# Designing a minibinder against a beta/gamma crystallin domain protein

The target is a Streptomyces killer toxin-like beta/gamma crystallin domain-containing protein from Micromonospora.

Target sequence: MGVNAILKKAAIGVAAAATLTAGTVVATAGPAAAAMGQGRVQLCSQGNYWSYLEYTGTYLSSYRVAPGSCGKWDIPAGTYQIEVRGMFNTSSSTFWMGSFAASASSNPGWKVYTRGTTANGGQDAWWYATQS

Starting minibinder: QVVFEARNNPESMQFQIEQNERFAARVEEAGIENEDAREYRALIEELQELLAEIREAGGAEARALKREFREVAEEASEKLQILYREIQAQ

The two are predicted to dock like this:
């Protein structure tokens, strides 16, 4: 059962014709780095909080990664998405930050970077991921 | 190459919606037309509505709507898990 909208909202028909936004490919020009091997994932916690991954399709999660640190692991067999979570600094609570499709077949593997802070109930936390 | 970015801003939210729309198309291609599929599409519509509201809101209202967006997106991820298992069972 989904989260019920708190307020009844007028149906806003999003035009099905996608307004073609000419996708500007913004090449984020960073230093060339070695690609992660097939089926591997690296998580670097670059915010002020611990973060970790959950592997949807399994009962597994990664070890928690402290601020300023990275961890690397094989993506477990059976994984079909990776969920990114942060940990609050002042309680035992965690917060979901998002998910993306990934598996032991991902080639190249994934690098995930968590950023920002736990302020505003985790809303100031964010992340990005690259296949490399 | 940045493949995915999930910031708490409208562009990232739009990208998240598009990811779910692509998966919904996979569900349709698999011929799955059950309550889980209908609920999943409803969650995507809710995300679209929330994003439209977020673009118009400011301050505390925008923060509250963004929190709601994340909650609905998490529920969509859970429904995706269920539907993916149904696709694999075929």
């Amino acid at each position: 059962m989904g989260v019920n909208a708190i307020l009844k909202k007028a149906a806003i028909g999003v035009a099905a014709a996608a307004t073609l936004t000419a996708g500007t490919v913004v090449a984020t020009a960073g230093p060339a780095a070695a690609a992660m091997g097939q089926g591997r994932v690296q998580l670097c916690s670059q915010g002020n909080y611990w973060s970790y991954l959950e592997y949807t399709g399994t009962y597994l999660s990664s070890y928690r990664v402290a601020p300023g640190s990275c961890g690397k692991w094989d993506i477990p067999a059976g994984t079909y998405q990776i969920e990114v979570r942060g940990m609050f600094n002042t309680s035992s609570s965690t917060f979901w930050m998002g998910s993306f499709a990934a598996s032991a077949s991902s080639n190249p593997g994934w690098k995930v970077y968590t950023r920002g802070t736990t302020a505003n109930g985790g809303q100031d936390a964010w992340w990005y991921a690259t296949q490399s | 190459q940045v493949v995915f970015e999930a910031r708490n801003n409208p562009e990232s939210m739009q990208f998240q919606i598009e990811q779910n729309e692509r998966f919904a198309a996979r569900v349709e291609e698999a011929g799955i037309e059950n309550e889980d599929a209908r609920e999943y599409r409803a969650l995507i519509e809710e995300l679209q509505e929330l994003l439209a509201e977020i673009r118009e809101a400011g301050g505390a209202e925008a923060r509250a709507l963004k929190r709601e967006f994340r909650e609905v997106a998490e529920e969509a991820s859970e429904k995706l898990q269920i539907l993916y298992r149904e696709i694999q069972a075929q």

All structures and binding outcomes here are computed predictions, and none is confirmed by measurement.

## The binder's strand, the loop after it and helix 3

Round 1 makes the change R7F in the starting design, our first reference (the best design so far). The predicted verdict is reduced binding. R7 sits in the loop after the binder's strand and lies against the target's W126. With phenylalanine there, the binder has no reliable placement. Arginine can lay its flat, charged end on a tryptophan ring while remaining comfortable in water, a combination that phenylalanine may be unable to replace.

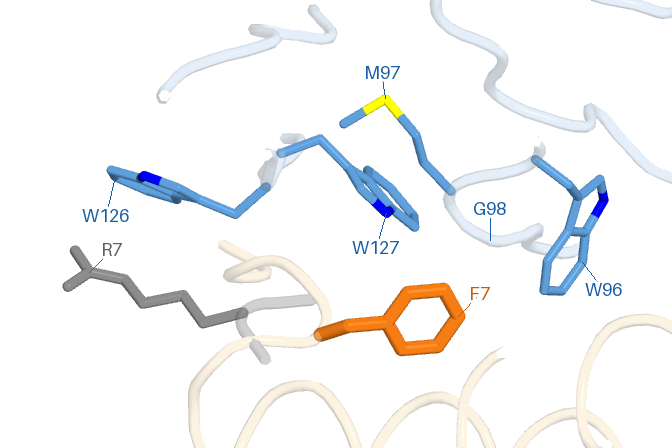
R7F near the target's W126 and W127, with the old side chain in gray, the new one in orange and target residues in blue. In every panel, a dashed line is a polar contact in that particular model; the text goes by what most predictions agree on, which may be fewer bonds.

Round 2 tries R70Q in helix 3. Against the reference, the variant is predicted to bind more weakly. The binder's R70 rests on the target's W96 and hydrogen-bonds to the target backbone at G122 and A125. Glutamine can also donate hydrogen bonds, but it is shorter and uncharged, so it probably cannot span these sites. Its own contacts are unknown because the modelled complex is uncertain.

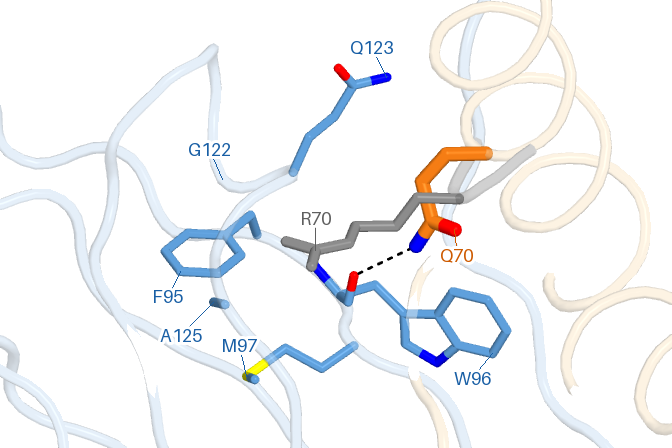
R70Q with the target's W96, G122 and A125.

Round 3 brings in A6L. Benchmarked against the reference, it ranks lower for predicted binding. A6, in the binder's strand, pairs backbone to backbone with the target's W127 and nestles against that residue. The leucine variant finds no dependable pose. A reasonable inference is that the larger side chain crowds a place where the strands must come close.

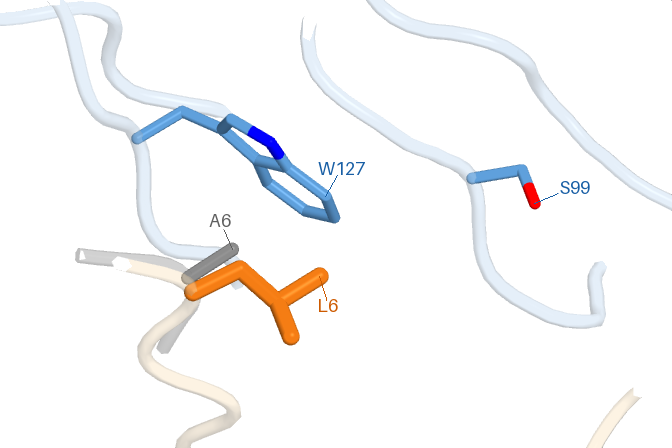
A6L with the target's S99 and W127.

Round 4 reverses a charge in helix 3 with E75R. The computed binding verdict is roughly steady. The pose shifts, but neither glutamate nor arginine holds a lasting contact with the target, which may be why the charge matters little. The change is not carried forward.

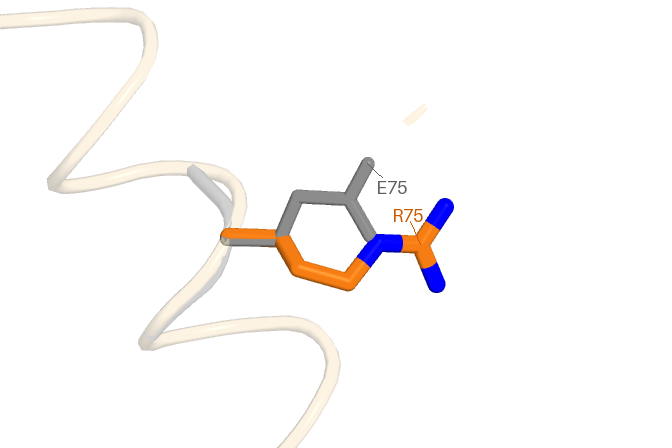
E75R with the old binder laid onto the new pose and no target residue close enough to draw.

Round 5 tests S77R, also in helix 3. The verdict is a predicted loss of binding. The binder's S77 hydrogen-bonds to the target's Q81 and S99 and touches its W96, whereas the arginine variant cannot be placed with confidence. Serine makes its bonds at short range, so there may be too little room here for a long side chain.

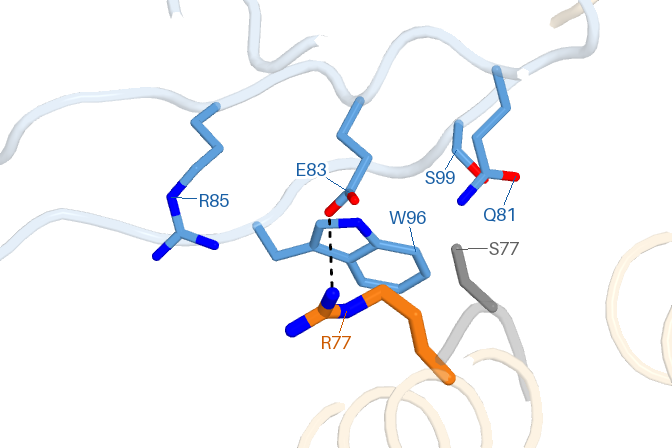
S77R with the target's Q81, E83, R85, W96 and S99.

Round 6 makes R67E. Set beside the reference, this variant is expected to bind less tightly. From helix 3, the binder's R67 leans on Q123 in a target loop, and with glutamate no clear binding arrangement emerges. Either the shorter reach or the reversed charge could be responsible.

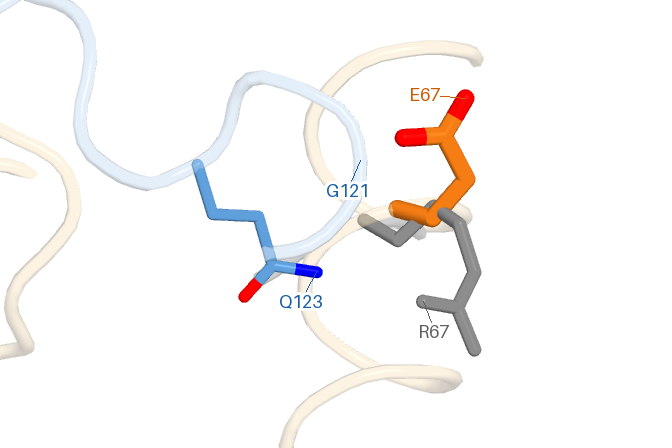
R67E with the target's G121 and Q123.

Round 7 combines Q1P/A6S/R70Q. The variant ranks below the reference for predicted binding. Beforehand, the binder's Q1 only grazes the target's T130 and Q131, while A6 pairs with the target strand and R70 reaches from the target's W96 to its backbone. Afterwards the pose is uncertain. R70Q is unfavorable alone and could account for the result, so we learn little about the other two changes.

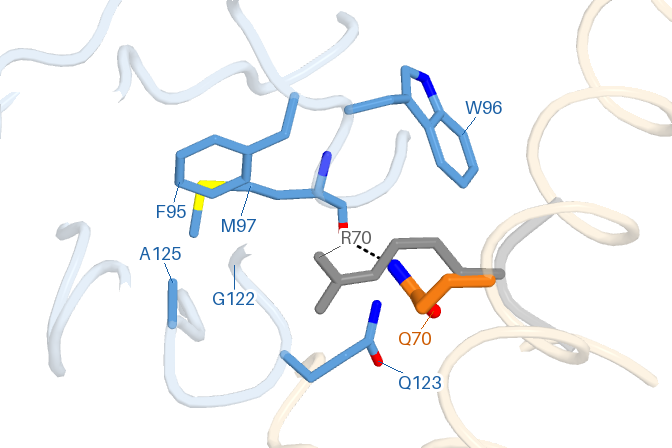
R70Q, one of this round's changes, with the target's W96, G122 and A125.

## Helix 2, away from the contact surface

Round 8 introduces L43H. The predicted verdict is that binding worsens, and the starting design remains the reference. The binder's L43 has no persistent contact with the target, and the histidine variant lacks a trustworthy pose, so contacts do not explain the result. Perhaps a more polar residue disturbs the binder's own helix packing.

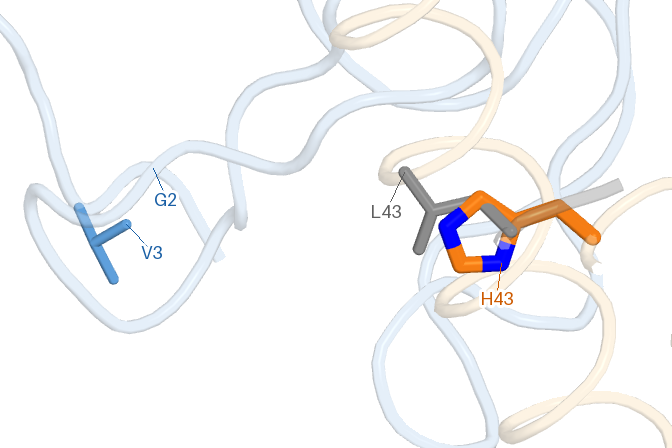
L43H with the target's G2 and V3.

## The target's aromatic residues and the Q123 loop

Round 9 combines F4I/R63L/Q88K. The predicted verdict is improved binding, and all three changes pass into a new reference. In the binder's strand, F4 lies against the target's W127. In the shifted pose, I4 touches the target's F100 and W110 as well, and it keeps the backbone hydrogen bond to A129. Branched isoleucine suits a strand and may fit this aromatic cluster better than a rigid ring.

In helix 3, L63 retains the arginine's contact with the target's N120 and adds a backbone hydrogen bond to its Q123. Binder position 88 has no steady partner before or after. Elsewhere, the binder's R67 gains a backbone hydrogen bond to Q123, and its Q1 meets the target's S132. F4I is a tempting explanation, but no variant isolates it.

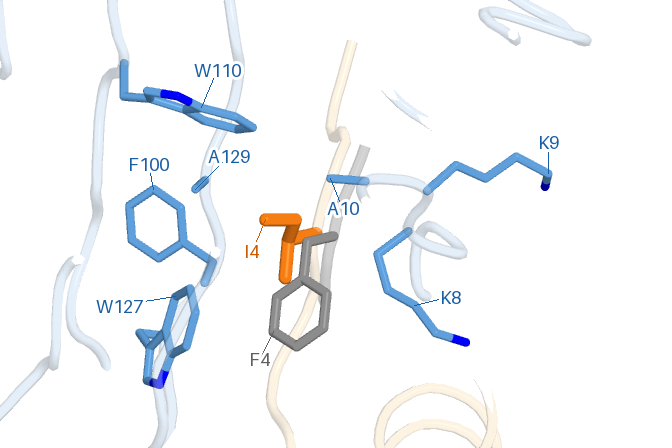
F4I with the target's F100, W110, W127 and A129, the old binder laid onto the new pose.

Round 10 applies I4V/E5Q/R70L. Compared with the new reference, the variant is predicted to bind far more weakly. No reliable pose remains, so we reason from the old contacts. Valine offers the aromatic cluster less surface than I4, glutamine removes a charge that lies against the target's W126 and Y128, and leucine cannot make the side-chain hydrogen bonds of R70. Any of these could contribute.

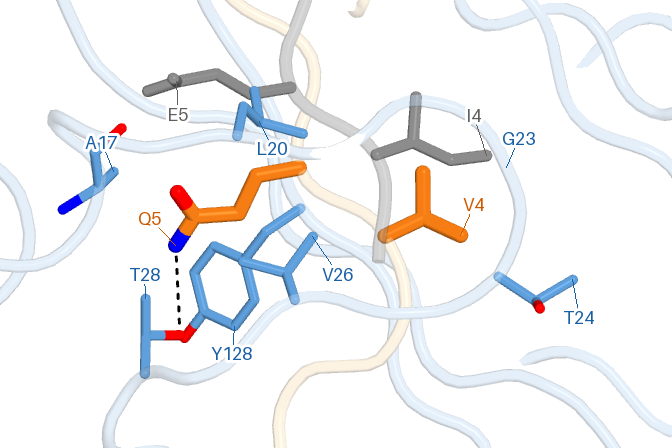
I4V/E5Q with target residues including V26, T28 and Y128.

## The target's sheet around W96 and S99

Round 11 makes E74S in helix 3. Benchmarked against the reference, the variant ranks far higher for predicted binding and takes its place. The binder's E74 forms a salt bridge with the target's R85 and touches its W96. Serine keeps only the tryptophan contact, and the pose shifts. Q16 in the binder's helix 1 now settles against the target's W96 and G98 and hydrogen-bonds to the backbone of its S99.

Other contacts go: the binder's N8 loses its bond to the target's Q123 backbone, and the binder's S77 and Q81 draw away from the target's W96 and Y80, respectively. The smaller residue plausibly lets the binder reseat itself with helix 1 engaged. Note that a salt bridge in a model is not always worth preserving.

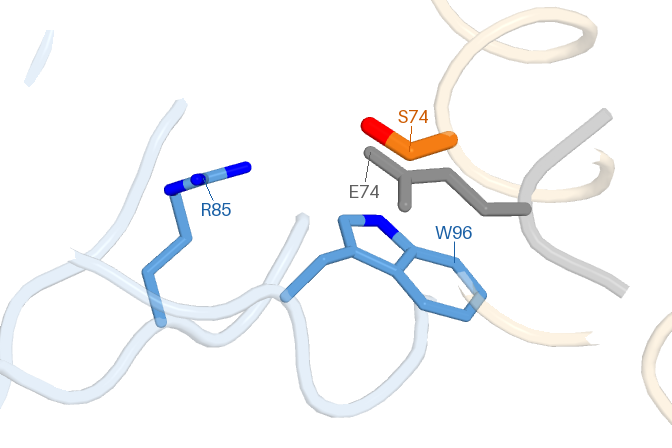
E74S with the target's R85 and W96.

Round 12 tries R7E/F15E/Q16F. The computed binding verdict is much worse. In the reference, the binder's R7 lies on the target's W126, its F15 brushes the target's S99, and its Q16 hydrogen-bonds to that serine's backbone and side chain. The variant has no convincing placement. Phenylalanine cannot supply glutamine's hydrogen bonds, and the glutamates bring negative charge near the interface, but we cannot separate these effects.

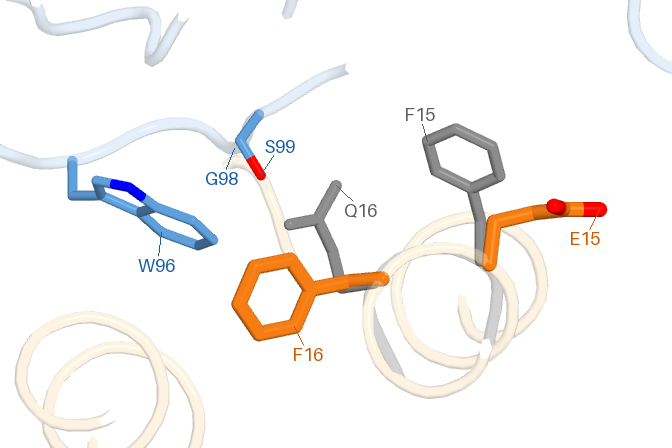
F15E/Q16F with the target's W96, G98 and S99, the variant laid onto the earlier design's pose.

Round 13 makes A73G in helix 3. The verdict is a predicted gain in binding, and the variant becomes the reference. Alanine presses on the target's W96, which glycine hardly reaches. Meanwhile the binder's N8 regains its bond to the target's Q123 backbone, and the binder's L63 and R67 settle against the target's N120 and Q123, respectively. Hydrogen bonds from the L63 backbone to Q123 and from the binder's S77 to the target's E83 disappear. Glycine usually destabilizes a helix, but here losing a methyl group may ease the fit over W96.

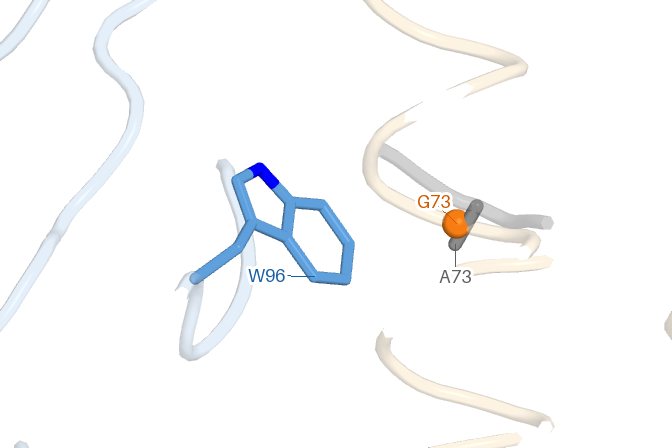
A73G with the target's W96.

## The strand pairing and the contact face of helix 3

Round 14 combines I4G/F15Y/S74A. Against the reference, the variant is expected to bind far more weakly. At binder position 4, glycine gives up the aromatic cluster and the backbone bond to the target's A129, only skimming W127 and Y128. The binder's first residues rearrange, with its V3 moving onto the target's F100 and W110. The binder's F15 rests on F100, whereas tyrosine makes only glancing contact, and A74 still touches the target's W96. The lost isoleucine looks the likeliest cause, though it is not tested alone.

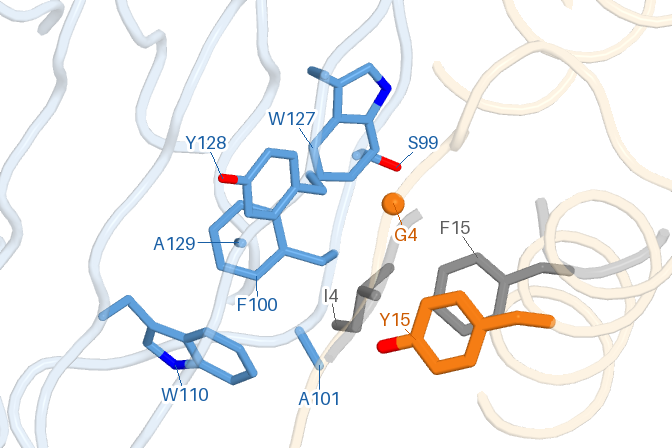
I4G/F15Y with the target's F100, W110, W127 and A129.

Round 15 tests R70M. It ranks lower than the reference for predicted binding. The binder's arginine lies along the target's W96 and M97 and bonds to the backbone at G122 and A125. Methionine only rests against the target's Q123, and nearby contacts reshuffle. Taken with R70Q, this suggests that the site needs length and hydrogen-bond donors together.

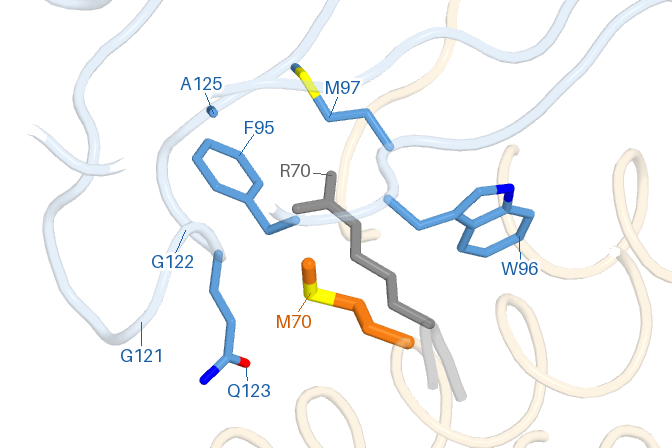
R70M with the target's W96, M97, G122, Q123 and A125.

Round 16 applies V3W/A6V/S74M. The predicted verdict is that binding worsens greatly. The binder's V3 scarcely meets the target, while W3 lies against the target's Y128 and T130. V6 keeps the pairing with the target's W127, and M74 still touches its W96. The losses appear elsewhere: the binder's R70 leaves W96, and its N8 and R67 lose contacts with the target's Q123. Added bulk may disturb these neighbors, although no single change can be blamed.

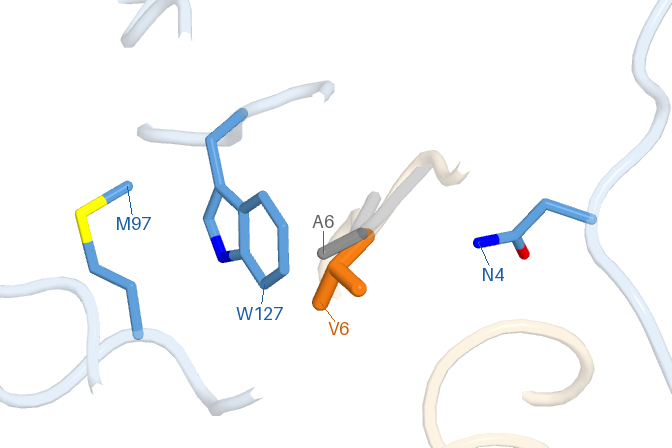
A6V with the target's M97 and W127.

## The interface as a whole

The best design comes from round 13. It carries F4I/R63L/A73G/E74S/Q88K, has a confidently modelled interface and ranks far above the start for predicted binding.

Final sequence: QVVIEARNNPESMQFQIEQNERFAARVEEAGIENEDAREYRALIEELQELLAEIREAGGAEALALKREFREVGSEASEKLQILYREIKAQ

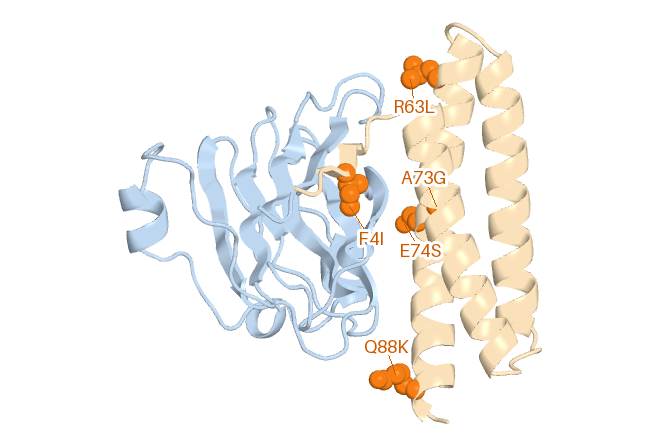
The whole final complex, with the target in pale blue, the binder in pale orange and side chains that differ from the start as orange spheres.

The predictions favor a binder strand that pairs with the target's W127 and A129. Isoleucine at binder position 4 fits among the target's F100, W110 and W127, and a small alanine suits position 6. Just beyond, arginine at 7 is preferred to phenylalanine against the target's W126.

On helix 3, they favor arginine at 70 to link the target's W96 with its backbone at G122 and A125, and arginine at 67 beside its Q123. Near W96 they favor small binder residues: glycine at 73 and serine at 74 and 77. Glutamine at 16 supplies hydrogen bonds to the target's S99, and leucine at 63 meets its N120, although these positions, like position 4, are varied only in combinations.

The predictions argue against bulk at binder positions 6 and 77, replacing R70, a negative charge at 67 and histidine at 43. Less directly, they also argue against shrinking I4 or removing the polar end of Q16.